A minibinder for shikimate kinase, one swap at a time

The surface this binder covers on shikimate kinase, from the Bacteroidota/Chlorobiota group, is a stretch of helices and connecting loops. Lysines and acidic residues lie there alongside exposed leucine, isoleucine and phenylalanine side chains. The binder is a helical protein of 69 residues.

Target sequence: MKKFFIVGMPASGKSRLGKYISSMTNLSFIDLDIEIEKKLDIKVKDIFEIKGEKFFRKIETKTLKEIIENKSNFILATGGGTPCFNENMSIINNSGVSIFIDIKREILHERISRNDKRPLLSGAVSLDTKLSDLYKERIEYYKKSKYHVSKDIRDRVLSIINSYTQRENNFTKV

Starting binder sequence: MSPLARAEARILRMARRARTEGHYEALIRELKKYRQLVDRELAAESEEVRFNVLRNLLLRVRDTRRAGR

A model of the two together, with the target as the first chain:
């Protein structure tokens, strides 16, 4: 009965990775931001606008705890800021296995520019600066993850997950 | 009727009628004002009490909007 958590910067592909892993394993996929939106029927951005970050982070932590208490056998994609608040990394690490997806800033910039198709034109330098500043603020929290992956991400994460299945098989002895 | 109760009643009436994106946006604006009211009116209460009051209204708004769809 295993719980896996994906952390990392915005646009690091946490949700896409979680869906892929779920399709290749018996793990259910959970997206924390979607669970928060379902709970309130309000978009995450609007929750921030209603009360600001403090309120959102309390709902986020409450939702994270509820998932951990009531569900098992999952891979959960966190929000980019989730690890940085309310001892959430301790909560995560006490309940399961955390995996930091460490994508280079240049790749994040390309993904944001390509996939959003919005005019971020005047923000090209500003976007790079924003990503650098955000990474500096958050890296110390992401590094608290049990595993850090920056290359061959799908294969490496599958290998990590399978090592816990292999450990169970060895422990039970056929 | 307390200022919180009046604001809650107004917000729930808006939620019953919220059919468009413009209605949703107006509802979000009123919820922002309600949060400020909670902070003032319940300043002496614990942070957990203020959190739960706001959370409970958000859940009622959700349920009211769903009933009206």
């Amino acid at each position: 009965m295993k719980k896996f958590f994906i952390v990392g910067m915005p646009a690091s592909g946490k949700s896409r990775l979680g869906k892929y892993i779920s399709s290749m394993t018996n793990l259910s996929f959970i997206d924390l931001d979607i669970e928060i939106e379902k709970k309130l029927d309000i978009k995450v951005k609007d929750i921030f606008e209603i009360k600001g970050e403090k309120f959102f982070r309390k709902i986020e932590t409450k939702t994270l705890k509820e998932i951990i208490e009531n569900k098992s056998n999952f891979i959960l994609a966190t929000g980019g800021g989730t690890p940085c608040f309310n001892e959430n990394m301790s909560i995560i690490n006490n309940s399961g296995v955390s995996i930091f997806i460490d994508i280079k800033r240049e790749i994040l910039h390309e993904r944001i520019s390509r996939n959003d198709k919005r005019p971020l034109l005047s923000g090209a330098v500003s976007l790079d600066t924003k990503l650098s500043d955000l990474y500096k603020e958050r890296i110390e929290y992401y590094k608290k993850s049990k595993y850090h992956v920056s290359k061959d991400i799908r294969d490496r994460v599958l290998s990590i997950i399978n090592s816990y299945t292999q450990r169970e098989n060895n422990f039970t002895k056929v | 009727m307390s200022p919180l109760a009046r604001a809650e009643a107004r917000i729930l009436r808006m939620a019953r009628r919220a059919r468009t994106e413009g209605h949703y946006e107006a509802l979000i604006r009123e919820l922002k004002k309600y949060r400020q009211l909670v902070d003032r009116e319940l300043a002496a209460e614990s942070e957990e009490v203020r959190f739960n009051v706001l959370r409970n209204l958000l859940l009622r708004v959700r349920d009211t909007r769903r009933a009206g769809r």

All structures and outcomes here are computed predictions, and none has been checked by experiment.

At the start, the binder's second helix lies against target D46, E49 and I50, while its third helix covers target L40 and F55 and reaches the loop at D41. Each candidate makes one swap in the reference, meaning the best design so far, and is compared with it.

Introducing R55Y is predicted to raise binding greatly. In the starting design, this arginine on the third helix sits near target K39, putting two positive charges together. Tyrosine instead hydrogen-bonds to K39 and rests against target K39, L40, I59 and K62. The gain probably reflects both relief from repulsion and the fit of a ring among nonpolar side chains and lysine stems. This candidate becomes the reference.

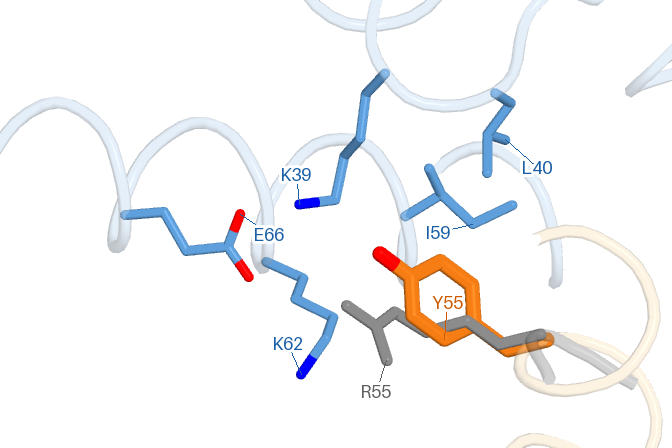
R55Y is shown with the old side chain in gray, the new one in orange, and target K39, L40, I59, K62 and E66 in blue. Dashes in these pictures mark polar contacts in a single prediction; the text follows the consensus of the predictions, so the two can differ.

For D39K, the predicted binding outlook is strongly negative. Binder D39, on the second helix, forms a salt bridge with target K51, whereas the lysine finds no lasting partner. Reversing the charge removes an attraction and may add repulsion from K51. The reference keeps its aspartate.

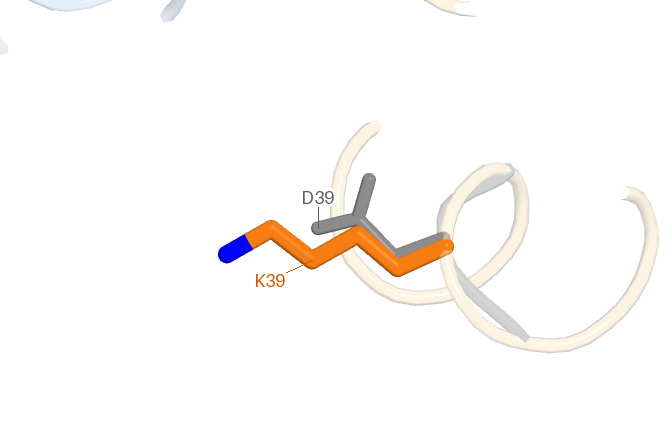
D39K is shown with the old binder laid onto the new pose and no target residue near enough to draw.

If the binder acquires E47N, the complex is expected to be much less stable. The glutamate on the third helix pairs with target K54. With neutral asparagine, the binder is modelled in a different pose, where the new side chain touches and hydrogen-bonds to target E137. That bond belongs to another arrangement altogether, and the shift suggests that the negative charge helps locate the binder. E47 stays.

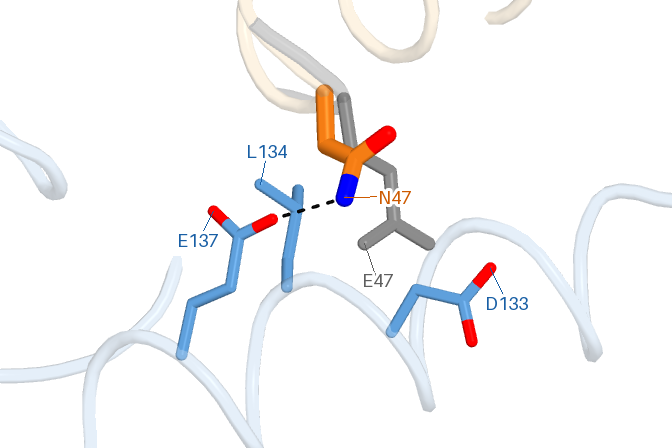
E47N is shown with the old binder laid onto the new pose, beside target D133, L134 and E137.

Introducing E25R is predicted to strengthen binding by a wide margin. The glutamate on the second helix has no steady contact with the target. Arginine makes salt bridges with target D46 and E49, although it also approaches the positive K45. Elsewhere, binder I28 gains contact with target E49, and binder Y55 stops leaning on target K39. The benefit could come from the new bridges or from removing a negative charge near an acidic patch, and this swap alone cannot separate the two. It joins R55Y in the reference.

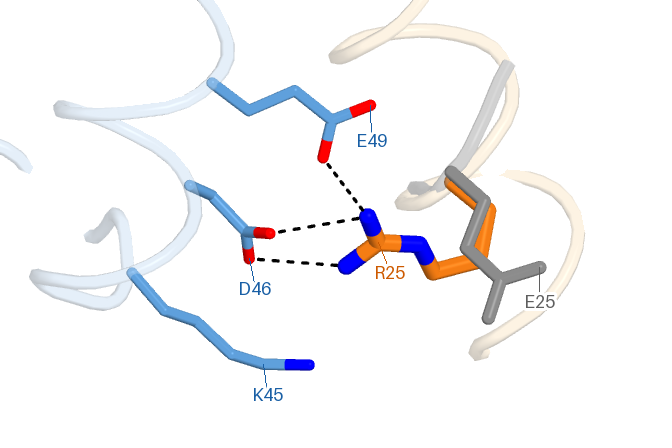
E25R is shown with target K45, D46 and E49.

The computed outlook for F51I is neutral. Phenylalanine on the third helix lies against target F55, K58 and I59. Isoleucine keeps F55 and K58 and trades I59 for target K51, while binder Y55 loses its hydrogen bond to target K39. A branched hydrophobic side chain appears to serve about as well as a ring here. With nothing gained, the reference retains F51.

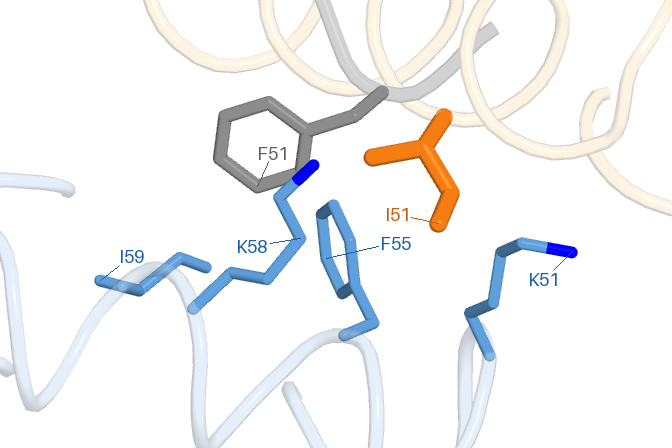
F51I is shown with target K51, F55, K58 and I59.

Should the binder take on I28K, the modelled complex becomes far less stable. From the second helix, I28 nestles against target D46, E49 and I50. The nearby acids might seem to invite a lysine, but the variant cannot be placed reliably on the target, so its contacts are unknown. A plausible reading is that this position needs nonpolar packing and that partly burying a charge costs too much. I28 is kept.

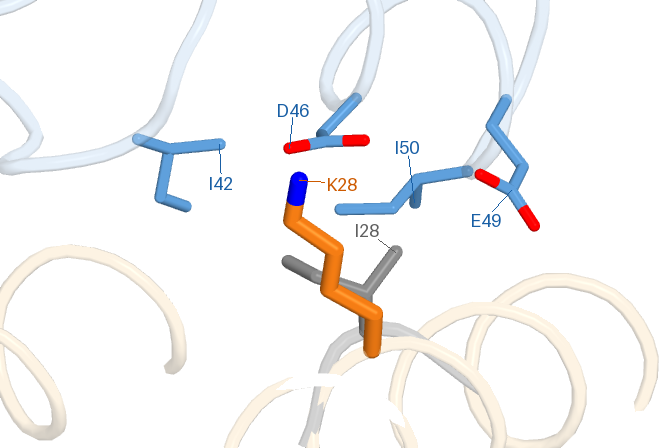
I28K is shown with the variant laid onto the earlier design's pose, beside target I42, D46, E49 and I50.

Introducing D39W is expected to lower binding sharply. The swap removes the aspartate that bridges to target K51, and no dependable pose emerges for the variant. Tryptophan's bulk may contribute, but since lysine also fares badly here, the simplest shared explanation is loss of the negative charge. The reference is unchanged.

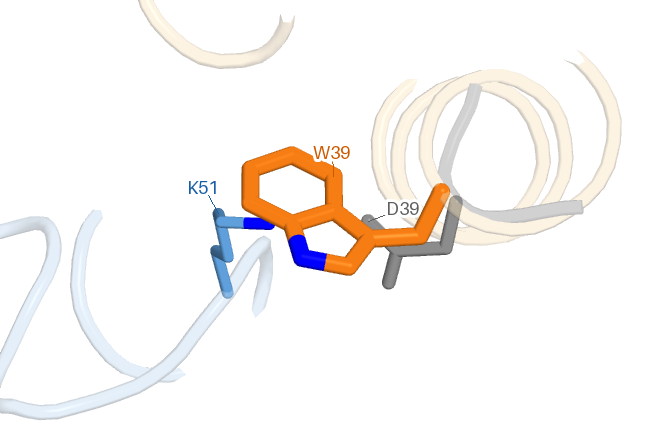
D39W is shown with the variant laid onto the earlier design's pose, beside target K51.

For R25V, the binding forecast is neutral. Valine gives up the salt bridges to target D46 and E49, avoids the like charge of K45, and makes no persistent contact. Binder K32 now pairs with E49, while binder I28 loses touch with it. This suggests that the earlier gain at position 25 came largely from removing glutamate, though K32 may also compensate for the missing arginine. R25 remains in the reference.

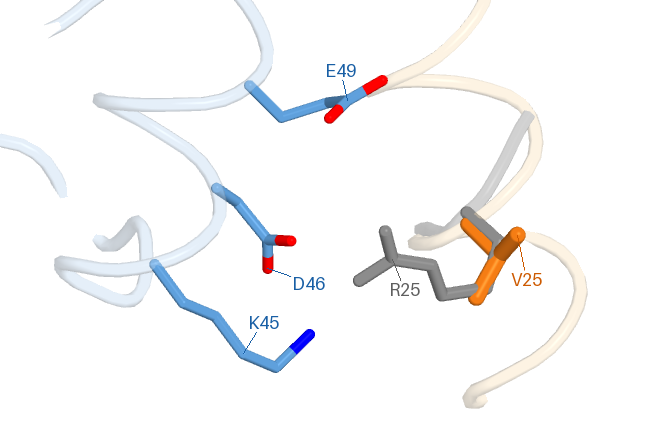
R25V is shown with target K45, D46 and E49.

Assuming the binder acquires L58V, the complex is predicted to be less stable. Leucine reaches from the third helix into a hydrophobic cluster of target L40, I42 and F55. The shorter valine reaches only L40. Binder I28 picks up a contact with target I42, but apparently this does not make up for the poorer filling of the cluster. L58 stays.

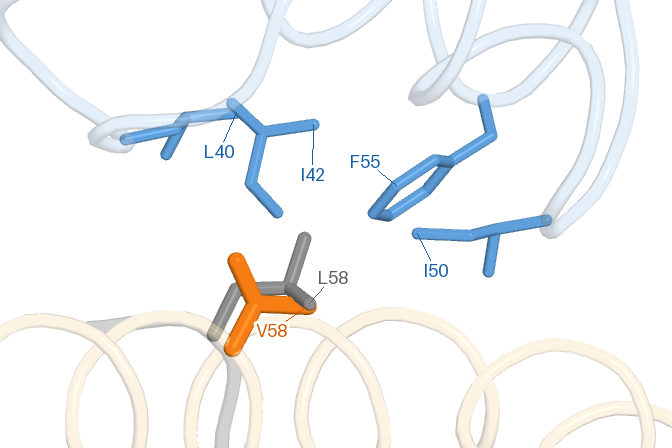
L58V is shown with target L40, I42, I50 and F55.

Introducing Y55F is predicted to leave binding intact. In the reference, the tyrosine hydrogen-bonds to target K39 and lies against I59 and K62. Phenylalanine lacks the hydroxyl for that bond, yet contacts target K39, L40, I59 and K62. The hydrogen bond therefore looks dispensable, and the advantage over arginine more likely lies in an uncharged ring. The reference keeps Y55.

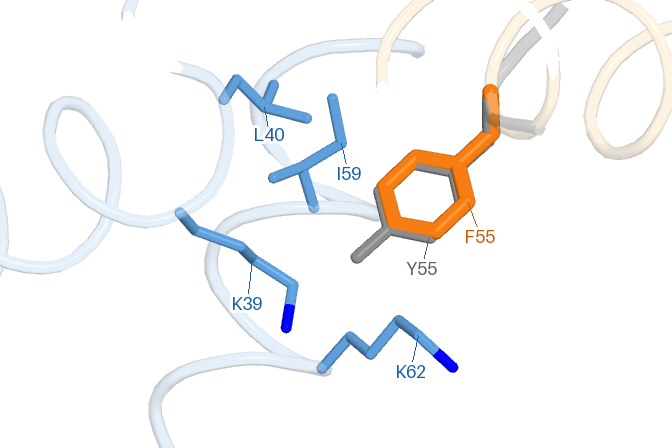
Y55F is shown with target K39, L40, I59 and K62.

The modelled outlook for R35A is positive. This arginine on the second helix hydrogen-bonds to the backbone of target I50 and rests against K51. Alanine keeps only the K51 contact, and binder E48 also loses its salt bridge with target K58. The contacts alone do not explain the gain. One possibility is that removing a bulky positive group suits target K51, the partner of binder D39. R35A is carried forward with R55Y and E25R.

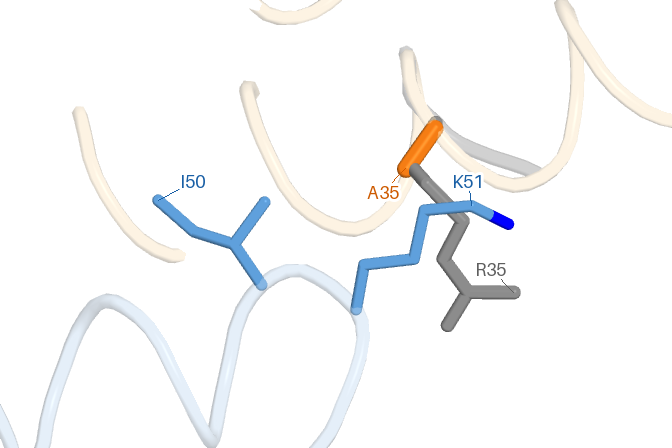
R35A is shown with target I50 and K51.

If the binder acquires R65V, the complex is expected to be about as stable as before. Near the end of the third helix, R65 holds target D41 through a salt bridge and a hydrogen bond to its backbone. Valine does not engage the target, but neighboring binder R66 forms a bridge to D41, which may cover the loss. R65 is retained.

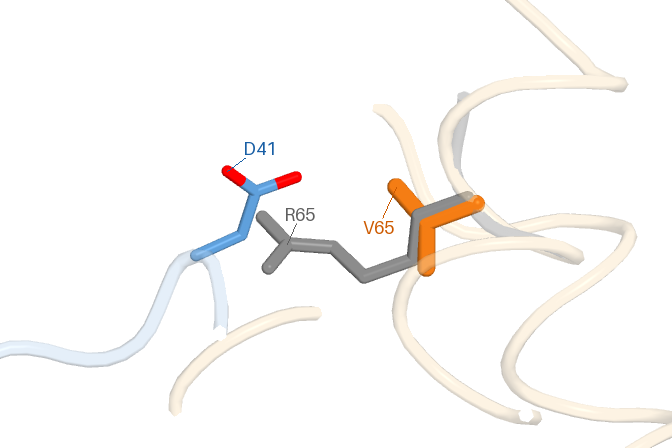
R65V is shown with target D41.

Introducing R25Q leaves predicted binding essentially unchanged. Where arginine bridges to target D46 and E49, glutamine only grazes K45 and D46, and binder K32 again pairs with E49. Arginine, valine and glutamine differ widely yet fare alike, strengthening the inference that avoiding a negative charge matters most here. The reference still carries R25.

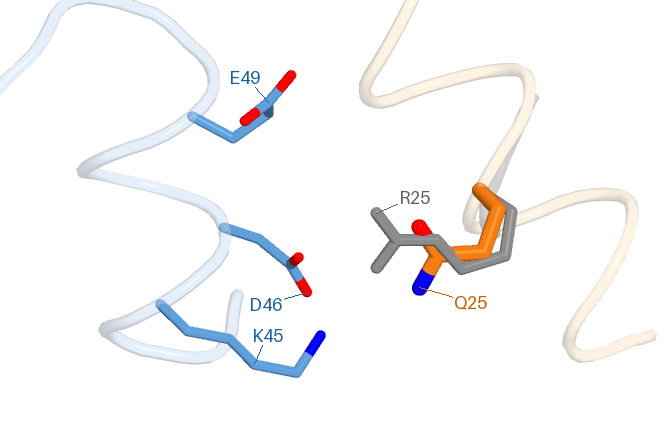
R25Q is shown with target K45, D46 and E49.

For K32R, the computed outlook is neutral. Both side chains extend from the second helix to lie along target E49 and I50. Each offers a long nonpolar stem and a positive tip, which probably explains why they are interchangeable beside an isoleucine and an acid. K32 stays.

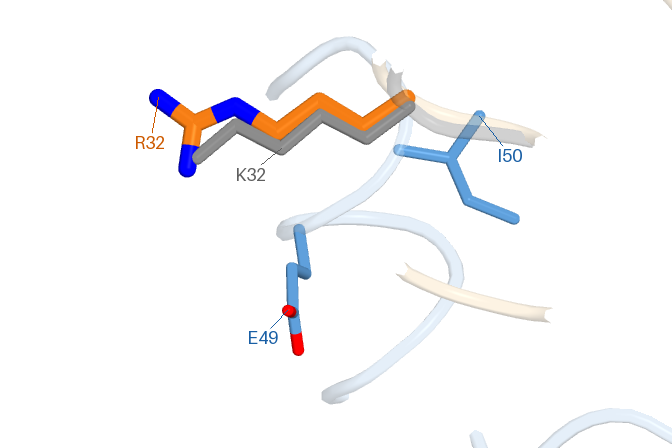
K32R is shown with target E49 and I50.

With R62K in the binder, the modelled complex is about as stable as the reference. The arginine on the third helix hydrogen-bonds to the backbone of target K39 and contacts L40 and D41. Lysine loses the bond but touches all of these residues. Meanwhile, binder L59 gains contact with target L40, and binder L58 loses target I42. These small exchanges seem to cancel, and R62 is kept.

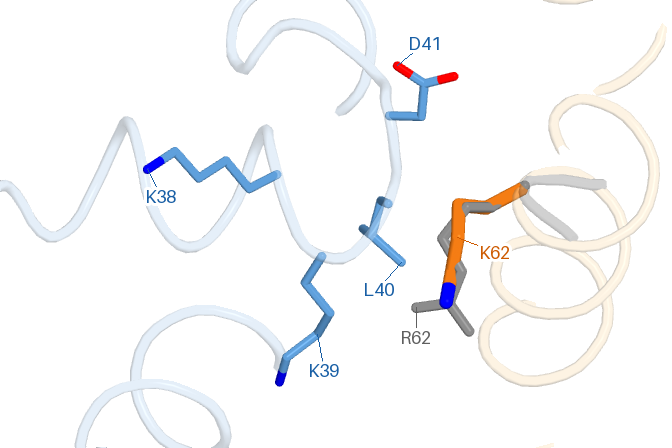
R62K is shown with target K38, K39, L40 and D41.

The best design overall carries E25R, R35A and R55Y. It is predicted to bind far better than the start, and its interface is modelled with confidence.

Final binder sequence: MSPLARAEARILRMARRARTEGHYRALIRELKKYAQLVDRELAAESEEVRFNVLYNLLLRVRDTRRAGR

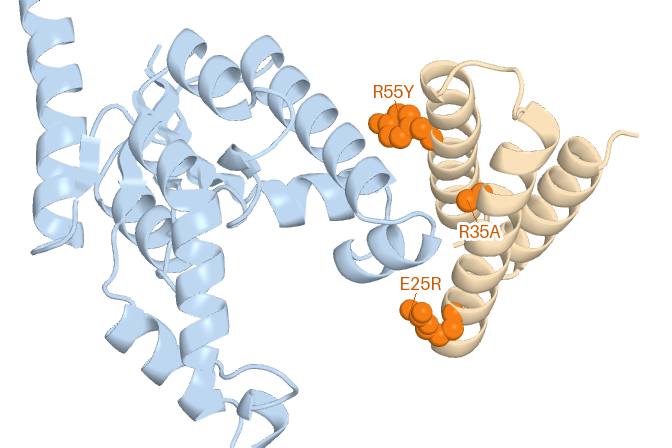
The whole final complex is shown with the target in pale blue, the binder in pale orange, and the side chains changed by E25R, R35A and R55Y as orange spheres.

Against this target, the predictions favor a nonpolar center with well-matched charges around it. Binder I28 covers target I50, and binder L58 fills the cluster of target L40, I42 and F55. Binder position 55 does well with either tyrosine or phenylalanine, and position 51 with phenylalanine or isoleucine. The acids at binder 39 and 47 are worth preserving, and in the final model they pair with target K51 and K58, respectively. There is more freedom elsewhere on the binder, at least one swap at a time: 25 accepts arginine, valine or glutamine, 32 and 62 accept lysine or arginine, and 65 tolerates valine.

The predictions disfavor glutamate at binder position 25 beside the target's acidic patch, arginine at 55 among the target's lysines, lysine at 28, and shortening 58 to valine. At binder position 35 they prefer a small, neutral alanine to arginine, even at the cost of a hydrogen bond.